A binder for this site on a TolC family protein had to cover a long, mostly helical surface on which aliphatic and aromatic side chains lay among charged ones. The chemical problem was to shield the greasy groups from water without stranding the charges beside them.

Target sequence: MSRLKLQDEMLGLEYQQTVLLNKIATLRNEFSLLLEQRKLSKDLSEDYIKMLEAEERMFALGESSLFLINNRENALISNRLALAAIESRLLGSVAEFYRTTAEFP

Starting minibinder, 93 residues: DEEEEKEKKKKILKLAIIAMKFAGRKEDLEKVEKYLKSEEDGDEDEEEEEEAEKLLEKFLKGLDALIEIAQRISSGNANAEEIIKIIEDLLNN

Predicted starting complex, target first:
């Protein structure tokens, strides 16, 4: 085996380990961010529920409208869809870890 | 000499990956999935939420431990006792 060919094969092995580590680091950073985003989105969802409940009470007292209630409901629905998307990405990140590490010989 | 060192590094990294997969068992992932499904349906359970959040945090800690082990191997400061302790902490949690 020529010296150049041996050097090329050794560089290839180091590259494979570096590629794996970079993928894991990317996964870790994305996962950490998604956890933070989930917490914020879940807290916001709880606030939207409280706002809707308050609006419903004001409506019963004649101090609100169906338009305002519908607006609160739409905001809650939008936030719940965003939360579901974040949670789907969290599960996807875990699956990607298992897929990526299964390919490591 | 250098080839033997690369094989040792690869084996240590492989062991760390196996430890991480063992710590994040399939049963734990199923619990997380079950909770997230119930959250979407409005059937939330505070105890299930707490457990799922702990398992997600455990997964993040596992990723950090794996990265640290890989960095120690890369720097040539791979103290076997320190690496074993990192793996044991991950498994015993």

Every structure and every effect on binding was computed rather than measured. Each round altered the template, meaning the best design up to that point. Substitutions and bare position numbers refer to the binder, whereas numbered three-letter residues belong to the target unless marked otherwise.

The first round combined K14Q, I17W, L36D and L63S. In helix 1, the lysine had hydrogen-bonded to the Pro105 backbone and the isoleucine had rested on Thr101 and Phe104. The helix 2 leucine had met Glu87 and Leu91, and the helix 3 leucine Arg28 and Phe97. Computed binding went down sharply. No reliable complex emerged, though making two nonpolar contacts polar was a plausible cause.

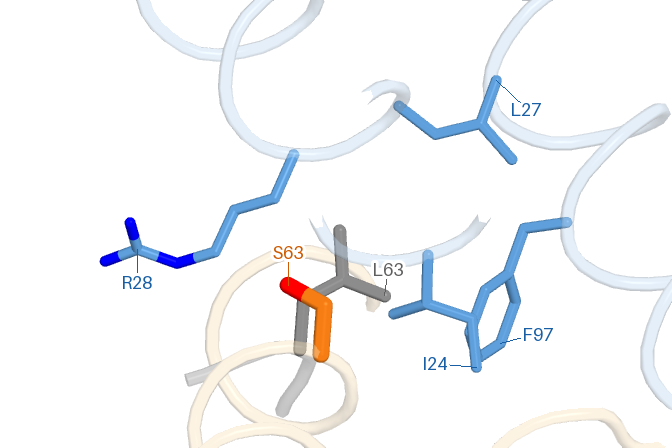
L63S is shown with the old side chain gray, the new one orange, and target Ile24, Leu27, Arg28 and Phe97 blue. The close-ups each come from a single predicted structure, whose polar contacts are dashed; a bond that most other predictions lack is treated as absent in the text.

Round two paired K6M with L36F. The helix 1 lysine had formed a salt bridge with Glu14 and a hydrogen bond to the Met10 backbone, while the leucine lay against Glu87 and Leu91. Computed binding went up greatly, and this design became the template. The methionine settled against Leu13 and Glu14, and the phenylalanine added Arg38 to the leucine's partners. Either or both may have helped by burying more surface.

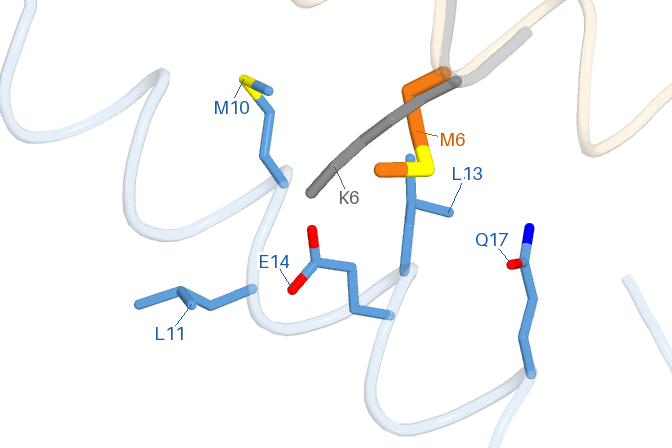
K6M is shown beside target Met10, Leu13 and Glu14.

Next came K10R, G24L, L63M and A70I. Position 10 had touched Leu13 and Phe104, the loop glycine's backbone had bonded to Tyr98, position 63 had met Arg28 and Phe97, and the helix 3 alanine Leu21. Computed binding rose, and all four were carried forward. The methionine additionally reached Ile24, Leu27 and Phe31, the isoleucine added Leu20, the arginine bonded to the Pro105 backbone, and the loop kept its bond. Fuller hydrophobic coverage by helix 3 probably contributed.

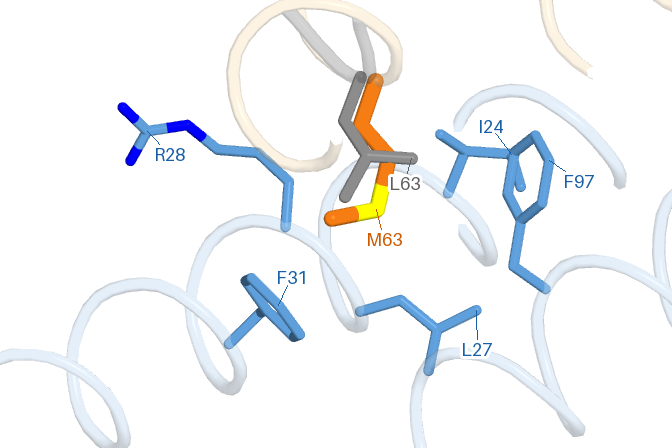
L63M appears among target Ile24, Leu27, Arg28, Phe31 and Phe97.

Round four introduced E3R, R10Q, L13Q and L60F. The glutamate had lain on Leu6 near Glu9, and the arginine had bonded to Pro105. Position 13 had covered Leu20 and Phe104, and position 60 Arg28, Phe31 and Ser32. Computed binding went down. Position 3 gained a salt bridge with Glu9 and position 60 kept its partners, but the Pro105 bond disappeared and helix 1 lost packing against Phe104, which may have mattered more.

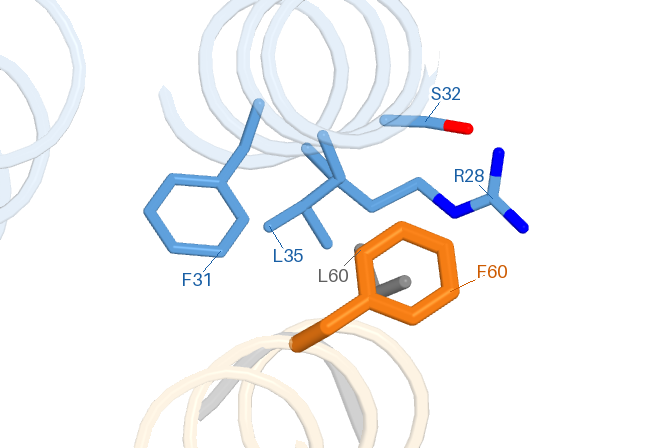
L60F is drawn with target Arg28, Phe31, Ser32 and Leu35.

In round five, E3L, M63I, Q71M and I73V replaced residues that had contacted, respectively, Leu6, the patch around Phe97, Leu21 and, faintly, Gln17. Computed binding was essentially unchanged, so the template stayed. The isoleucine at 63 reached only Arg28 and Phe97, suggesting that methionine's wider reach was dispensable or was offset elsewhere.

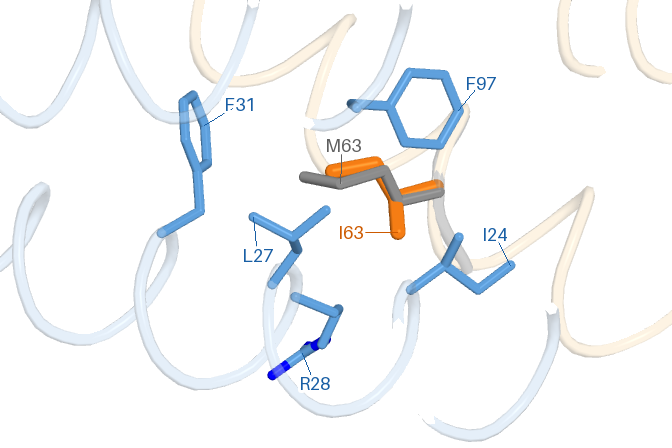
M63I is shown with target Ile24, Leu27, Arg28, Phe31 and Phe97.

Round six tested R10M, K14S, F36L and E40R. The two basic residues had engaged Pro105 and Phe104, the phenylalanine had spanned Arg38, Glu87 and Leu91, and the glutamate had sat near the like-charged Glu87. The set lowered computed binding. Although the new arginine paired with Glu87, the leucine missed Arg38 and the serine only grazed Pro105, so the smaller side chains may have been responsible.

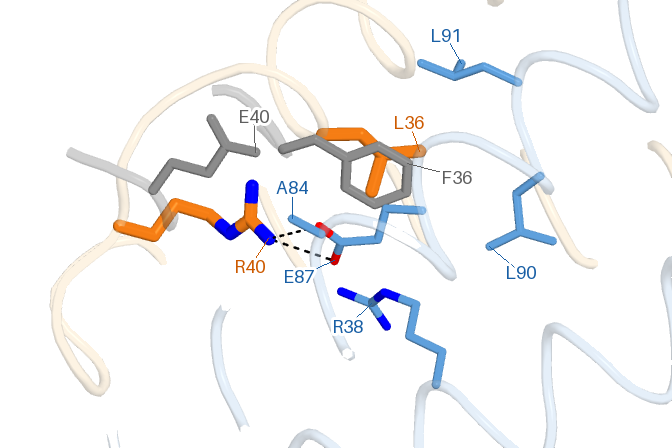
F36L and E40R appear near target Arg38, Glu87 and Leu91.

K9Q, K21R, L29M and S74K followed. Positions 9 and 74 had only brushed Gln17, while 21 had leaned on Tyr98 and 29 on Val94. Computed binding went up, giving a new template. The arginine hydrogen-bonded to Thr101 and the Tyr98 backbone. The lysine at 74 paired with Glu14, bonded to Thr18 and lay along Gln17 and Leu21. These two seemed the likeliest contributors, since contacts at 9 and 29 changed little.

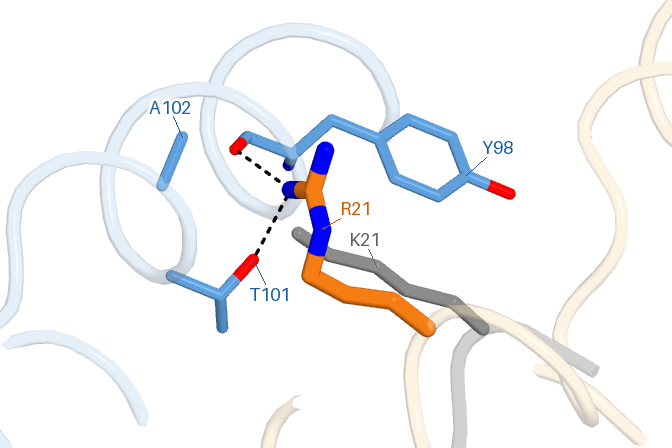
K21R is drawn beside target Tyr98, Thr101 and Ala102.

Round eight comprised L13F, L24F, L66N and K74Y. The leucines had covered Phe104 (position 13), Phe97 (24), and Ile24 and Phe97 (66), and the lysine had held Glu14. Computed binding fell steeply. The phenylalanines found nonpolar partners and the tyrosine bonded to Thr18, but the salt bridge was gone and the asparagine scarcely reached Phe97. A polar amide in that hydrophobic patch was a likely liability.

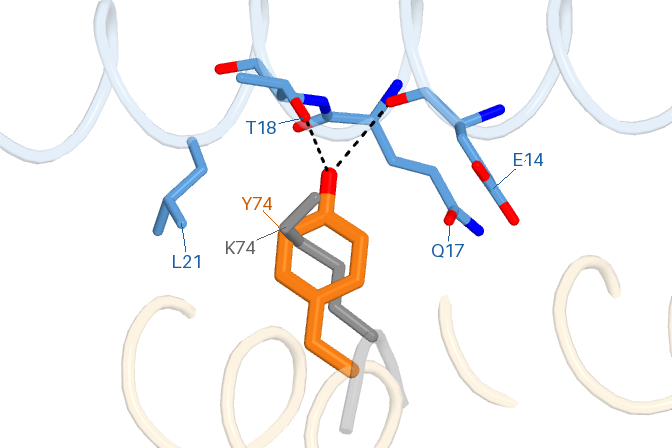
K74Y is shown with target Glu14, Gln17, Thr18 and Leu21.

The ninth round brought L13Q, R21E, E49P and L56Y. Position 13 had touched Phe104, 21 had bonded to Tyr98 and Thr101, 49 had skimmed Lys42, and 56 had covered Phe31 and Leu35. Here computed binding declined. The glutamine exchanged Phe104 for a bond to Gln17, the glutamate retained only a Thr101 bond, and the tyrosine lost Phe31. Any of these losses, or proline within helix 3, could have contributed.

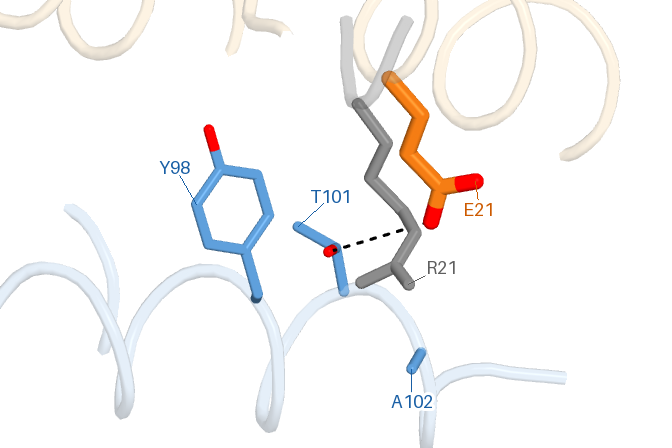
R21E appears beside target Tyr98, Thr101 and Ala102.

Round ten made R25M, E40D, F59Y and M63E. The loop arginine's backbone had bonded to Tyr98, the glutamate had neighboured Glu87, and both helix 3 residues had pressed against the patch containing Phe31 and Phe97. Computed binding dropped. The tyrosine kept most of the old ring's partners, but the glutamate at 63 retained only Arg28, and position 25 lost its bond. Placing a charge against hydrophobic surface was probably costly.

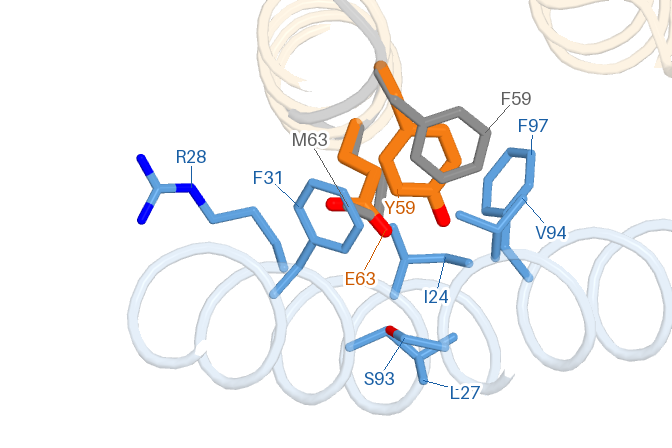
M63E and F59Y are drawn among target Ile24, Arg28, Phe31, Val94 and Phe97.

Round eleven joined R25E, F36H, E39W and I73P. Position 25 had bonded to Tyr98, 36 had spanned Arg38, Glu87 and Leu91, 39 had formed salt bridges with Arg38 and Lys42, and 73 had grazed Gln17. A large fall in computed binding resulted. The loop bond survived, but the histidine turned to Ala84 and Glu87 and the tryptophan to Arg80 and Leu83. Leaving the basic patch may have hurt, as may proline's disruption of helix 3.

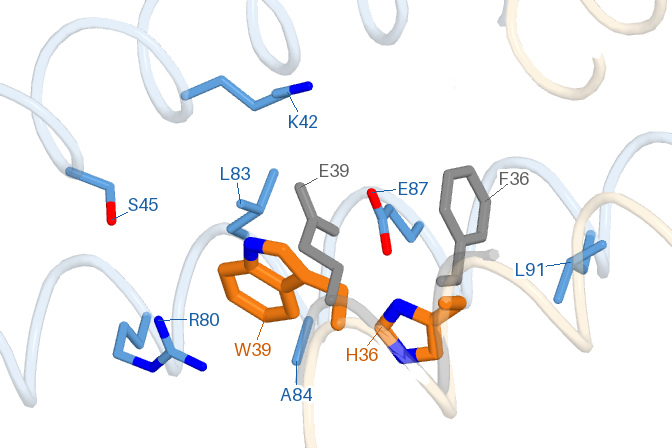
E39W and F36H are shown with target Lys42, Arg80, Leu83, Ala84 and Glu87.

In round twelve, K26E and K74M replaced one lysine that lay on Tyr98 and another that engaged Glu14, Gln17, Thr18 and Leu21. Computed binding held steady, and the template was retained. The glutamate preserved the Tyr98 contacts, and the methionine rested on Gln17 and Thr18. The Glu14 salt bridge thus appeared dispensable when a long, flexible side chain still packed there.

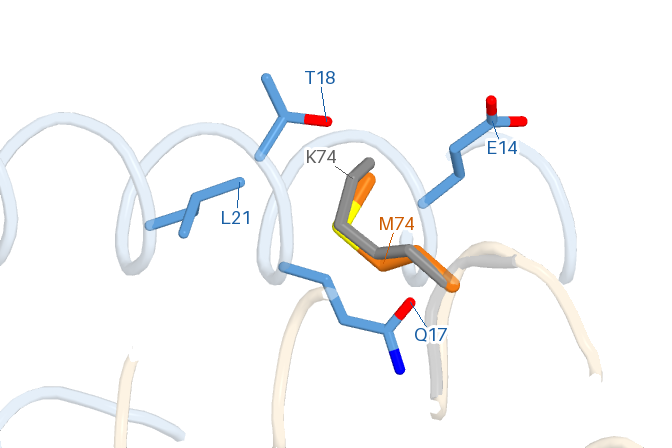
K74M appears with target Glu14, Gln17, Thr18 and Leu21.

Round thirteen combined K26F, M29Y, D64P and K74N. The first two positions had touched Tyr98 and Val94, and the others had formed salt bridges with Arg28 and Glu14. Computed binding went far down. The aromatic residues kept the old contacts, but both bridges vanished and the asparagine hardly reached Gln17. Proline may also have distorted helix 3, where position 60 lost Arg28.

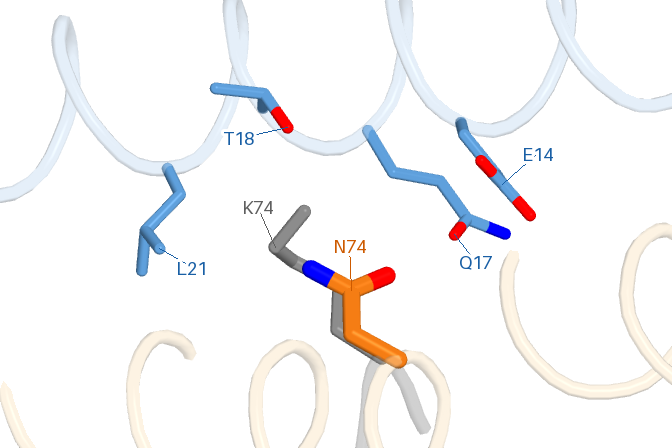
K74N is drawn near target Glu14, Gln17, Thr18 and Leu21.

Y35W, F36R, E40M and K74E made up round fourteen. The tyrosine had lightly touched Arg38 and Lys42, the phenylalanine had covered Arg38, Glu87 and Leu91, the glutamate had faced Glu87, and the lysine had paired with Glu14. These substitutions brought computed binding down. The tryptophan met Arg38 and Glu87, but the arginine traded Arg38 for Ser88, and position 74 made only glancing contacts. Repulsion from Arg38 and Glu14 was a possible reason.

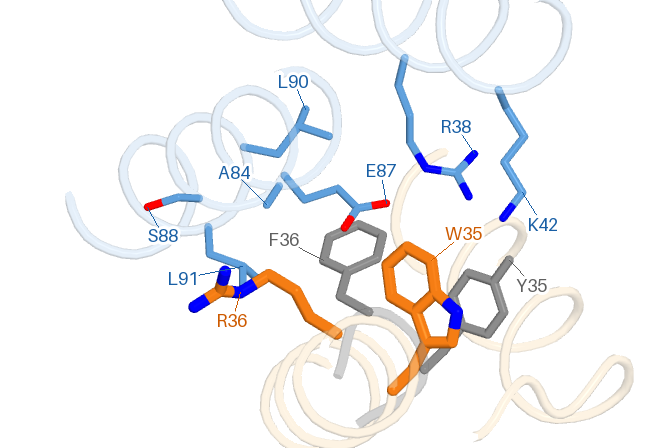
F36R and Y35W appear among target Arg38, Glu87, Ser88 and Leu91.

Round fifteen applied L24I, R25T, L56V and I73K. Both loop residues had bonded to Tyr98 through their backbones, position 56 had touched Phe31 and Leu35, and 73 had brushed Gln17. Computed binding decreased. Positions 56 and 73 kept their partners while both loop bonds were lost, pointing tentatively to an altered loop shape.

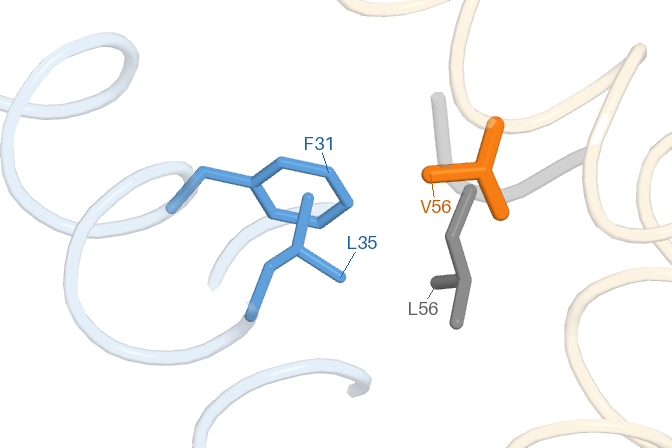
L56V is shown against target Phe31 and Leu35.

Round sixteen tested Q9S, Y35H, F36Y and E40P. Positions 9 and 35 had made marginal contacts, 40 had sat near Glu87, and 36 had covered Arg38, Glu87 and Leu91. No appreciable change in computed binding followed, and the template stood. The tyrosine kept the ring's contacts and hydrogen-bonded to Arg38, perhaps offsetting the salt bridges lost at position 39.

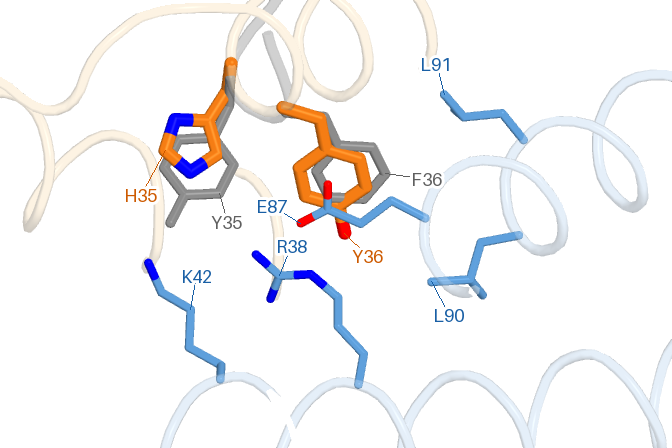
F36Y and Y35H are drawn with target Arg38, Lys42, Glu87 and Leu91.

The best design was therefore the round seven template, carrying K6M, K9Q, K10R, K21R, G24L, L29M, L36F, L63M, A70I and S74K. Its interface was confidently modelled, and its computed binding stood far above that of the start.

Final sequence: DEEEEMEKQRKILKLAIIAMRFALRKEDMEKVEKYFKSEEDGDEDEEEEEEAEKLLEKFLKGMDALIEIIQRIKSGNANAEEIIKIIEDLLNN

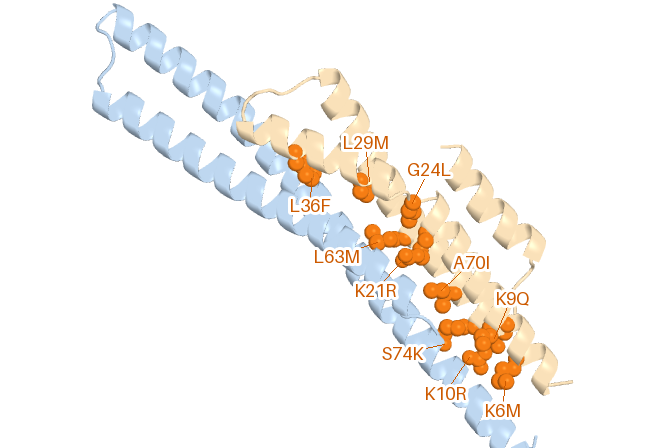
The whole complex is shown with the target pale blue, the binder pale orange, and side chains differing from the start as orange spheres.

Because substitutions came in groups, the preference at each position remained an inference. The predictions favored a nonpolar helix 3 face, with binder Leu56, Phe59, Leu60, Met63, Leu66, Ile67 and Ile70 covering the target from Leu20 to Leu35 and around Phe97. They also favored phenylalanine or tyrosine at 36, methionine at 6, and binder Leu13 and Ile17 against the target's Phe104. Around this core, the preferred arrangement had arginine at 21 bonding to Tyr98 and Thr101, a loop backbone at 24 and 25 that reached Tyr98, lysine or methionine at 74, and acidic residues facing Arg28, Arg38 and Lys42. The predictions disfavored designs with polar residues at 13, 63 or 66, a charge at 36, glutamate at 21 or 74, or proline within helix 3.